The target was a cold-shock domain protein with this sequence: MAAGTVKWFNAEKGFGFIEQDGGGADVFAHYSNIAAQGFRELLEGQKVNFDIAQGQKGPTAENIVPA

The starting binder was an antibody Fv: VH: QVQLVQSGAEVKKPGSSVKVSCKASGGSLRYSVISWVRQAPGQGLEWMGWILVIYDLANYAQKFQGRVIITADESSNTAYMELNSLKSEDTAVYYCAKFDPRESRSYSSNQYPRREIWGQGTMVTVSS VL: DIVLTQTPLSLPVSLGDQASISCRSSQSLVGSNGNTFLHWYLQKPGQSPKLLIYKVSNRASGVPDRFSGSGSGTDFTLKISRVEAEDLGVYFCSQSNFLGTETFGAGTKLELK

A model of the two together, with the target as the first chain:
Amino acid sequence: MAAGTVKWFNAEKGFGFIEQDGGGADVFAHYSNIAAQGFRELLEGQKVNFDIAQGQKGPTAENIVPA
Amino acid sequence: QVQLVQSGAEVKKPGSSVKVSCKASGGSLRYSVISWVRQAPGQGLEWMGWILVIYDLANYAQKFQGRVIITADESSNTAYMELNSLKSEDTAVYYCAKFDPRESRSYSSNQYPRREIWGQGTMVTVSS
Amino acid sequence: DIVLTQTPLSLPVSLGDQASISCRSSQSLVGSNGNTFLHWYLQKPGQSPKLLIYKVSNRASGVPDRFSGSGSGTDFTLKISRVEAEDLGVYFCSQSNFLGTETFGAGTKLELK
């Protein structure tokens, strides 16, 4: 379980990037990996917890929940 | 200023494939979403799909799933749309359009105005 | 898929007229946190489409204030307060509220009487 802050999220296309706490590469966030029910949107500056998976183009966040 | 220049018109036989290119100049496609939209003669606009270039993440309209492949080559700053198993009803002008998804950031970032850039279109004619 | 129904399909006008174009969605477009991603485009003859209005009512850069958009839920309207010659062409509404999909209305041709 990693923690970070949403750097930006485009609600129209359903993706964005998370800046990891303590540094490291930005982590790709796709709306399908947001664990909360209802709205599948993240807000710039929102604190989140997530699991990191390694994708072909870089790290991807899974099981994204509000911190 | 970013501009999108598409490949030239093509005439194809039914059953063949076409690959249309969309080259950007004046800026990188890296952080862009590239959408593909077509328009049959005398008809409206039909969305085909989009790609997020940095993550090579493509999404397709259900109608085209299995026939369309949307790709991008960051090194040549070019996006591509390939349509397979062509039929006469695929005769259309094919457009690429670009936007930067970061331009929809929060209120506090007024430096990112809403902008969409469209290519000039590529006529693809499918006839026997 | 979401169907967008535009009315009228053809709108004959004289220059200086007020024009109004309707776009009706088969489903409500009230999205996450109240966002409604309904947009309007103009395509002039022989040209690529151009964004006019985004998110229901926001004018894109360079779009004159005689263009205005309104609506909510399933019903949306584009208005032109005084039609000018450069406004002639085909107007499309579009929606991208349901992630990973986009649809267009069939278009409304604004033309001289």

The site centered on the target's aromatic strand residues Trp8, Phe15, Phe17 and Phe28, bordered by loops carrying the charged Glu12, Lys13, Glu41, Glu44 and Lys57. Numbering is sequential along each chain and follows no antibody scheme. Every structure and binding outcome described here was computed rather than measured.

## Round 1

Heavy-chain Pro101→Tyr was paired with light-chain Phe37→Arg. The proline had packed against target Trp8, Asn10 and Phe15, its backbone hydrogen-bonding to Asn10, while the phenylalanine had touched target Ala11 and Glu12.

Predicted affinity fell sharply, and the starting design remained the incumbent, the best so far. The model could not place the variant reliably, so contacts offered no explanation.

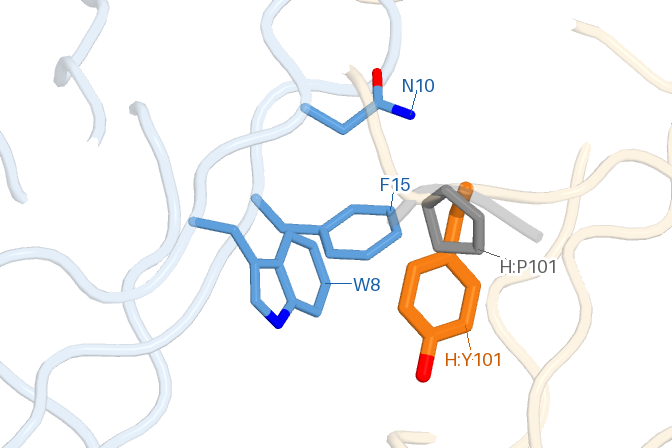
Heavy-chain Pro101→Tyr, with the old side chain gray, the new one orange, and target Trp8, Asn10 and Phe15 blue. Only one of the repeated predictions is pictured each time, with dashes for its possible hydrogen bonds; the text goes by what most predictions agree on, which may be fewer bonds.

## Round 2

Heavy-chain Pro101→Glu alone replaced the same proline beside target Trp8, Asn10 and Phe15.

The swap was predicted to weaken binding greatly and was discarded. Glutamate touched only Trp8 and lost the hydrogen bond, and heavy-chain Arg102 also left Trp8. A charged, flexible side chain probably suited this aromatic surface poorly.

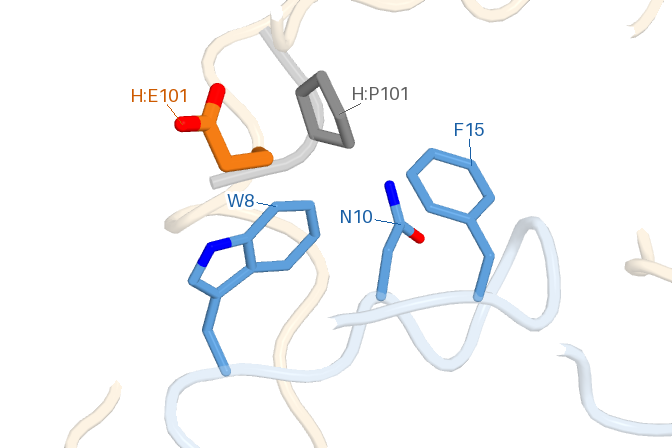
Heavy-chain Pro101→Glu beside target Trp8, Asn10 and Phe15.

## Round 3

Heavy-chain Pro101→Leu, at target Trp8, Asn10 and Phe15, came with light-chain Asn33→Arg, replacing a hydrogen-bond partner of target Glu41.

The predicted effect was strongly negative, so the incumbent stayed. Leucine kept the proline's packing partners but not its hydrogen bond. Arginine formed a salt bridge with Glu41 and reached target Leu43. Nonpolar contact alone may not have replaced proline's shape, though either swap could have been responsible.

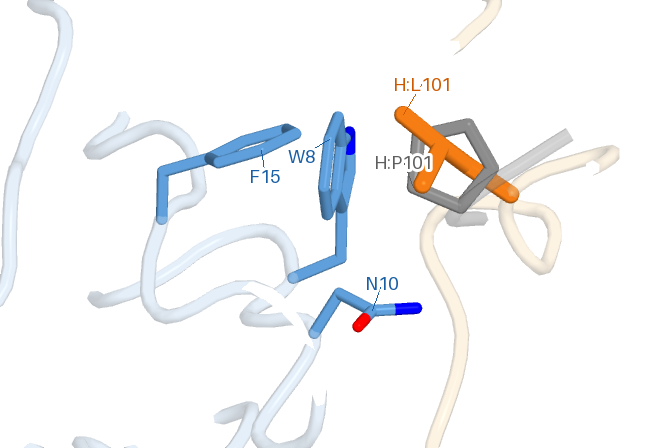
Heavy-chain Pro101→Leu beside target Trp8, Asn10 and Phe15.

## Round 4

The heavy chain received Trp50→Leu and Arg102→Leu. The tryptophan had lain against target Lys13 and Phe15, the arginine against target Trp8.

By the model, the variant was much less likely to bind, and it was dropped. Leu102 still touched Trp8, but Leu50 made no lasting contact, suggesting that it was too small to fill the indole ring's space.

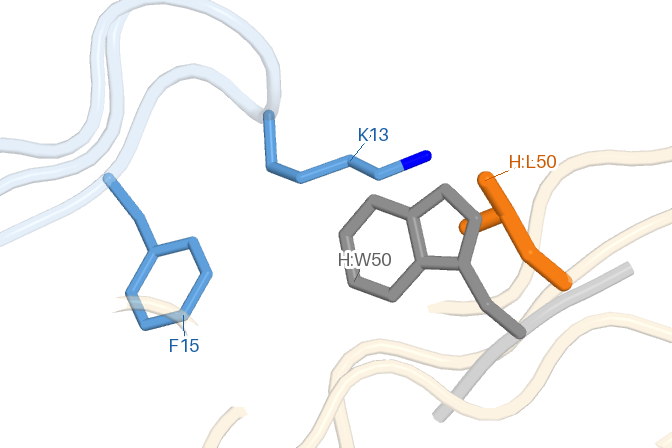
Heavy-chain Trp50→Leu with target Lys13 and Phe15.

## Round 5

Heavy-chain Pro101→Asn put a neutral, polar residue where proline had met target Trp8, Asn10 and Phe15.

Predicted affinity decreased steeply, and proline was retained. Asparagine touched both aromatic residues but lost Asn10, including the hydrogen bond. Charge therefore seemed insufficient to explain round 2. More likely, proline's ring, which restricts backbone rotation, held the CDR-H3 loop in a shape that fitted the target.

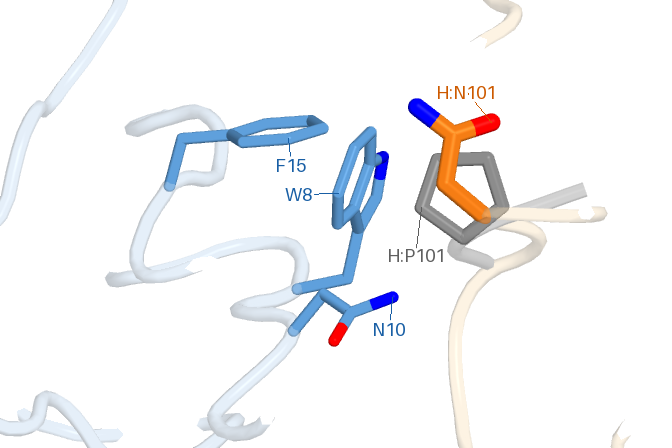
Heavy-chain Pro101→Asn beside target Trp8, Asn10 and Phe15.

## Round 6

Heavy-chain Leu52→Phe changed a CDR-H2 residue that had rested on target Phe15 and Phe28.

This swap was predicted to strengthen binding, and the variant became the incumbent. Phenylalanine kept those partners and added target Trp8 and Phe17, while heavy-chain Leu57 gained target Phe15 and His30. A broad, flat ring probably spanned the aromatic patch more fully than leucine could.

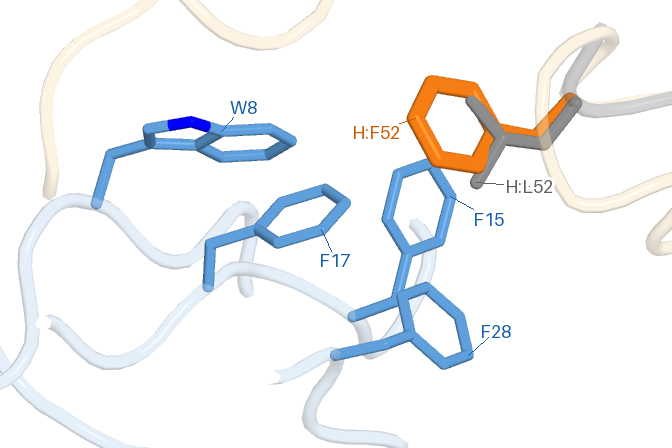
Heavy-chain Leu52→Phe among target Trp8, Phe15, Phe17 and Phe28.

## Round 7

Heavy-chain Arg114→Ile accompanied light-chain Phe37→Leu. The arginine had formed a salt bridge with target Glu12, and the phenylalanine had touched target Ala11 and Glu12.

The pair was predicted to be deleterious and was not kept. Isoleucine had no stable partner and leucine retained only Glu12, although light-chain Gly100 gained a backbone hydrogen bond to that residue. Losing the charge pair was a plausible cause.

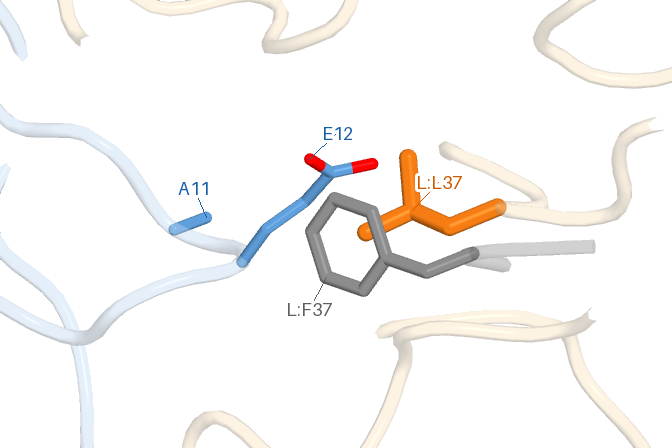
Light-chain Phe37→Leu with target Ala11 and Glu12.

## Round 8

Heavy-chain Tyr55→Gln was combined with light-chain Gly31→Glu. The tyrosine had contacted target Phe17, Phe28, Lys57 and Gly58 and hydrogen-bonded to the backbone of target Pro59. The glycine had no regular partner.

Predicted affinity increased, and both swaps joined Phe52 in the incumbent. Glutamine kept only Phe17 and Phe28, and glutamate made no persistent contact. Heavy-chain Leu57 shifted from target Phe15 and His30 to Phe28. These contacts did not explain the gain, and neither swap could be credited alone.

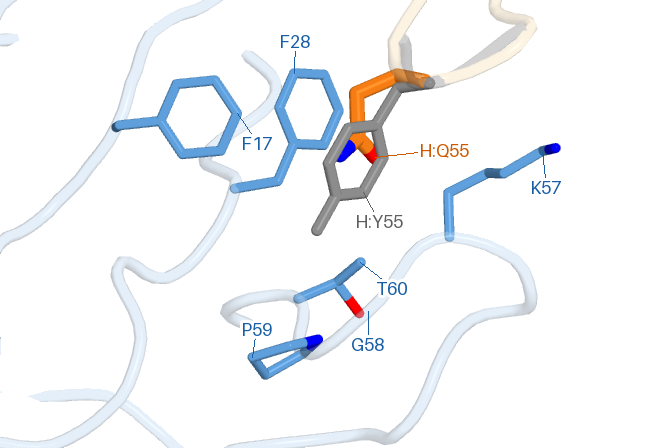
Heavy-chain Tyr55→Gln near target Phe17, Phe28, Lys57, Gly58 and Pro59.

## Round 9

Heavy-chain Phe52→Leu and Pro101→Ile were made together. The phenylalanine had spanned the target's aromatic patch, and the proline had met target Trp8, Asn10 and Phe15.

Binding was predicted to weaken greatly, leaving the incumbent in place. Leucine gave up target Trp8 and Phe17, while isoleucine packed on proline's partners without the hydrogen bond. Given the earlier single swaps at these positions, both changes probably contributed.

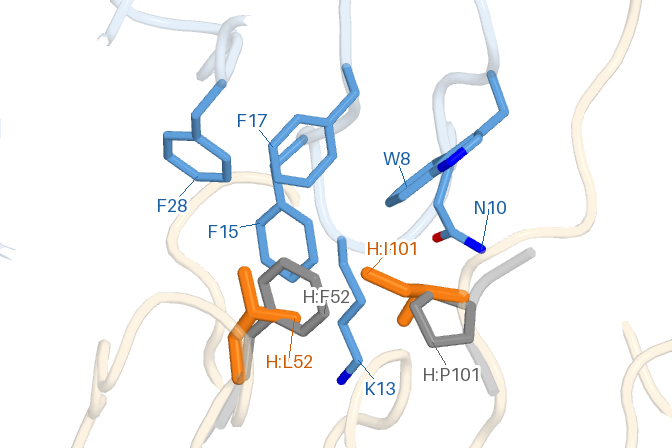
Heavy-chain Pro101→Ile and Phe52→Leu with target Trp8, Asn10, Phe15, Phe17 and Phe28.

## Round 10

Heavy-chain Gln55→Met came with light-chain Leu99→Gln. The old glutamine had touched target Phe17 and Phe28, and the leucine target Lys13, Tyr31 and Arg40.

The combination was predicted to be neutral, and the incumbent stood. Methionine kept both aromatic partners and added target Lys57, whereas Gln99 had no consistent contact. Either both swaps mattered little or their effects cancelled.

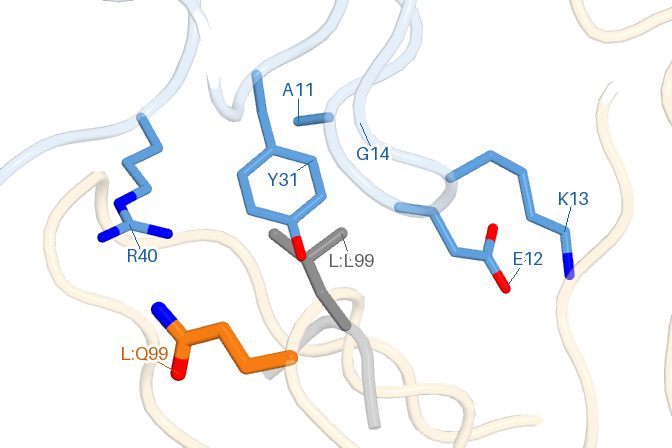
Light-chain Leu99→Gln near target Lys13, Tyr31 and Arg40.

## Round 11

Heavy-chain Phe52→Met and Leu57→Trp altered CDR-H2. The phenylalanine had covered target Trp8, Phe15, Phe17 and Phe28, and the leucine had touched Phe28.

The model made this variant far less likely to bind, and it was set aside. Methionine reached only Phe15 and Phe28, and tryptophan lay on target His30 instead of Phe28. The result fitted a preference for a ring at position 52, although tryptophan's bulk may also have hurt.

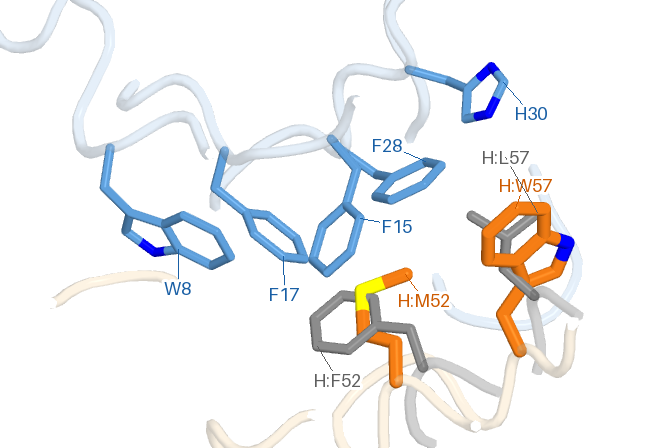
Heavy-chain Phe52→Met and Leu57→Trp with target Trp8, Phe15, Phe17, Phe28 and His30.

## Round 12

Heavy-chain Pro101→Tyr, at target Trp8, Asn10 and Phe15, was now paired with light-chain Asn33→Asp. The asparagine had hydrogen-bonded to target Glu41.

A large predicted loss of affinity kept the incumbent unchanged. Tyrosine preserved the backbone hydrogen bond but packed only on Trp8, and aspartate placed a negative charge next to Glu41. Poorer packing and repulsion probably outweighed a new salt bridge between light-chain Glu31 and target Arg40.

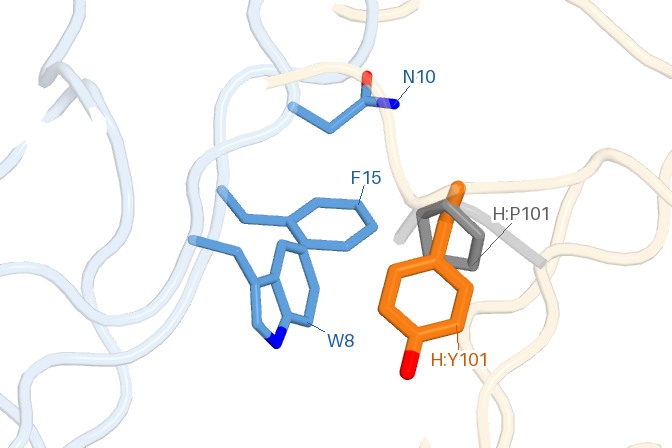
Heavy-chain Pro101→Tyr beside target Trp8, Asn10 and Phe15.

## Round 13

Heavy-chain Leu57→Asp replaced a side chain resting on target Phe28.

The predicted effect was negative, so leucine stayed. Aspartate only grazed target Phe15, Phe28 and His30, and the salt bridge from light-chain Glu102 to target Lys13 disappeared. A short carboxylate, costly to strip of water, was probably a poor partner for these rings.

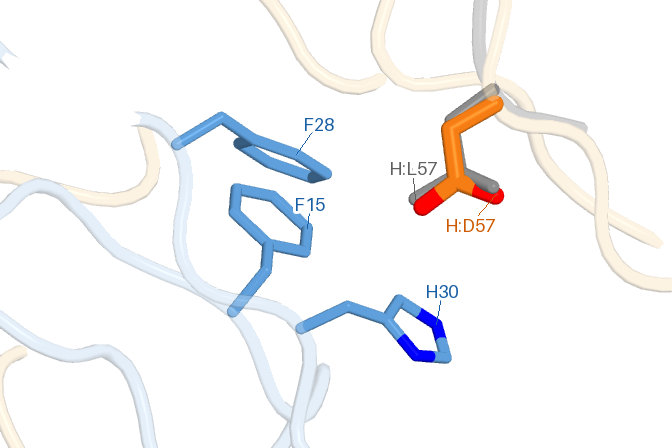
Heavy-chain Leu57→Asp near target Phe15, Phe28 and His30.

## Round 14

Heavy-chain Ile54→Met accompanied light-chain Phe37→Leu. The isoleucine had just brushed target Phe17 and Lys57, while the phenylalanine had touched target Ala11 and Glu12.

Predicted affinity hardly changed, and neither swap was adopted. Methionine settled against Phe17, and leucine again kept only Glu12. Tolerance of Leu37 here suggested, without proving, that the loss in round 7 came mainly from removing heavy-chain Arg114.

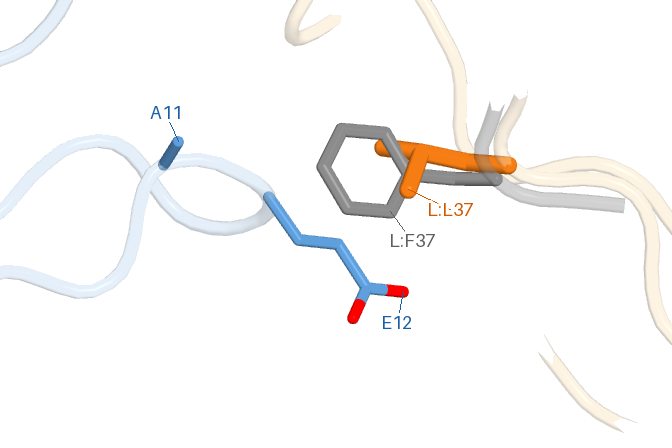
Light-chain Phe37→Leu with target Ala11 and Glu12.

## Round 15

Heavy-chain Tyr107→Ser was combined with light-chain Leu99→Asn. The tyrosine had contacted target Leu43, and the leucine target Lys13, Tyr31 and Arg40.

By the model, the variant was about as likely to bind as the incumbent, which remained. Serine lost contact with the target, while asparagine touched Tyr31 and hydrogen-bonded to it. The old packing was perhaps dispensable, or the new bond made up for it.

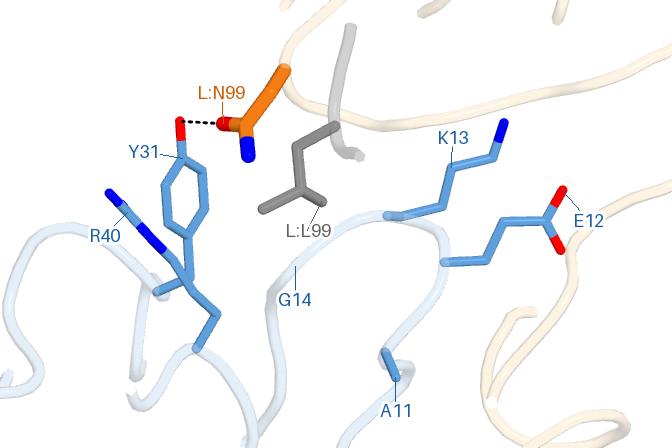
Light-chain Leu99→Asn near target Lys13, Tyr31 and Arg40.

## Round 16

Heavy-chain Arg105→Lys changed a residue that had lain on target Trp8 and formed a salt bridge with target Glu44.

The swap was predicted to be neutral and was not carried forward. Lysine maintained neither interaction, so these contacts probably contributed little, as is common for salt bridges that compete with water.

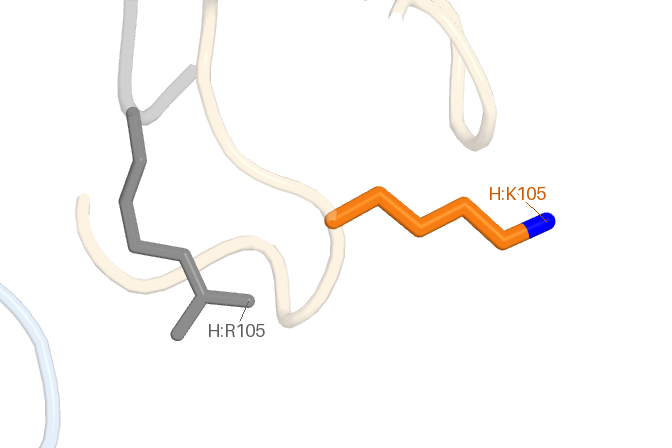
Heavy-chain Arg105→Lys, with the old binder laid onto the new pose and no target residue close enough to draw.

## Round 17

Heavy-chain Trp50→Leu was made alone, replacing the ring against target Lys13 and Phe15.

It was predicted to weaken binding, and tryptophan stayed. Leucine touched Lys13 but not Phe15. As in round 4, the smaller side chain apparently could not cover the same surface as the indole.

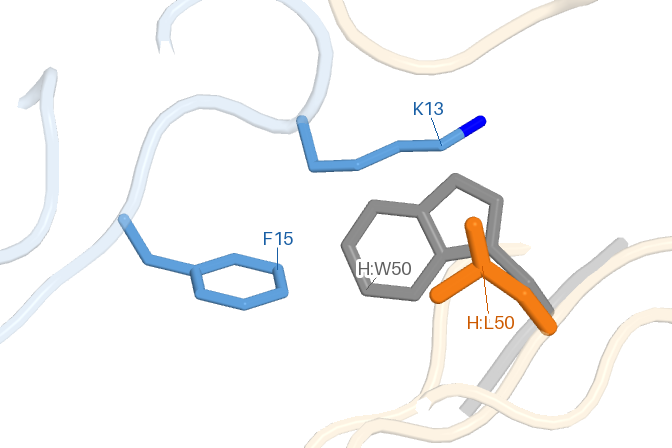
Heavy-chain Trp50→Leu with target Lys13 and Phe15.

## Round 18

Heavy-chain Gln55→Leu replaced the amide side chain lying on target Phe17 and Phe28.

Predicted affinity decreased, and the incumbent held. Leucine touched the same residues, so the contacts gave no explanation. Since methionine had been tolerated in round 10, the position may have preferred a flexible, unbranched side chain.

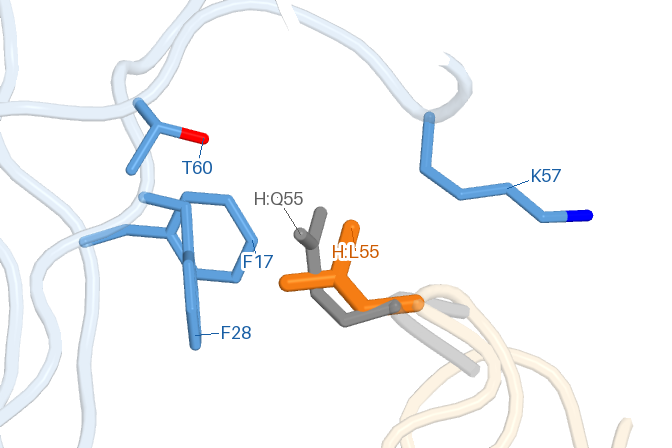
Heavy-chain Gln55→Leu near target Phe17, Phe28, Lys57 and Thr60.

## The final design

The best design came from round 8 and carried heavy-chain Leu52→Phe and Tyr55→Gln with light-chain Gly31→Glu. Its interface was modelled with confidence, and it was predicted to bind far better than the starting antibody.

Its sequence was: VH: QVQLVQSGAEVKKPGSSVKVSCKASGGSLRYSVISWVRQAPGQGLEWMGWIFVIQDLANYAQKFQGRVIITADESSNTAYMELNSLKSEDTAVYYCAKFDPRESRSYSSNQYPRREIWGQGTMVTVSS VL: DIVLTQTPLSLPVSLGDQASISCRSSQSLVESNGNTFLHWYLQKPGQSPKLLIYKVSNRASGVPDRFSGSGSGTDFTLKISRVEAEDLGVYFCSQSNFLGTETFGAGTKLELK

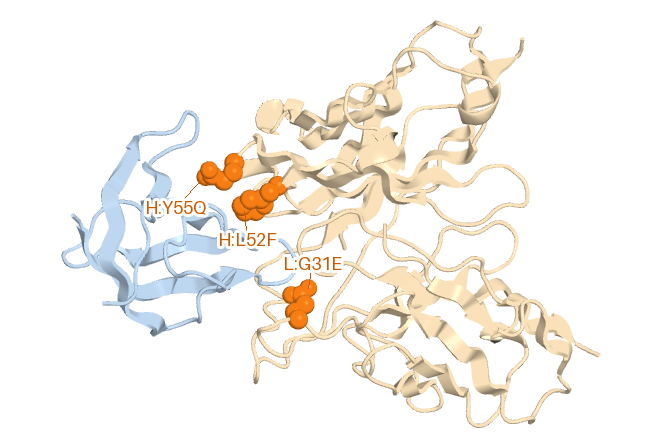
The final complex, with the target pale blue, the binder pale orange, and side chains that differ from the start as orange spheres.

## What the target wanted

The predictions favored rings against the target's aromatic face: heavy-chain Phe52 across the patch, Trp50 against target Lys13 and Phe15, and Pro101 against target Trp8, Asn10 and Phe15. Every variant lacking that proline was predicted to bind far more weakly, although only glutamate and asparagine were tested alone. Nearby, the model preferred leucine to aspartate at heavy-chain 57, but glutamine to leucine at heavy-chain 55, so hydrophobicity alone was a poor guide.

At the target's loops, paired swaps tentatively favored heavy-chain Arg114 opposite target Glu12 and neutral light-chain Asn33 beside target Glu41. Heavy-chain positions 54, 105 and 107 and light-chain 99 appeared more tolerant. Above all, the predictions argued against replacing the proline, shrinking the aromatic side chains at heavy-chain 50 and 52, or placing acidic residues on the target's aromatic face.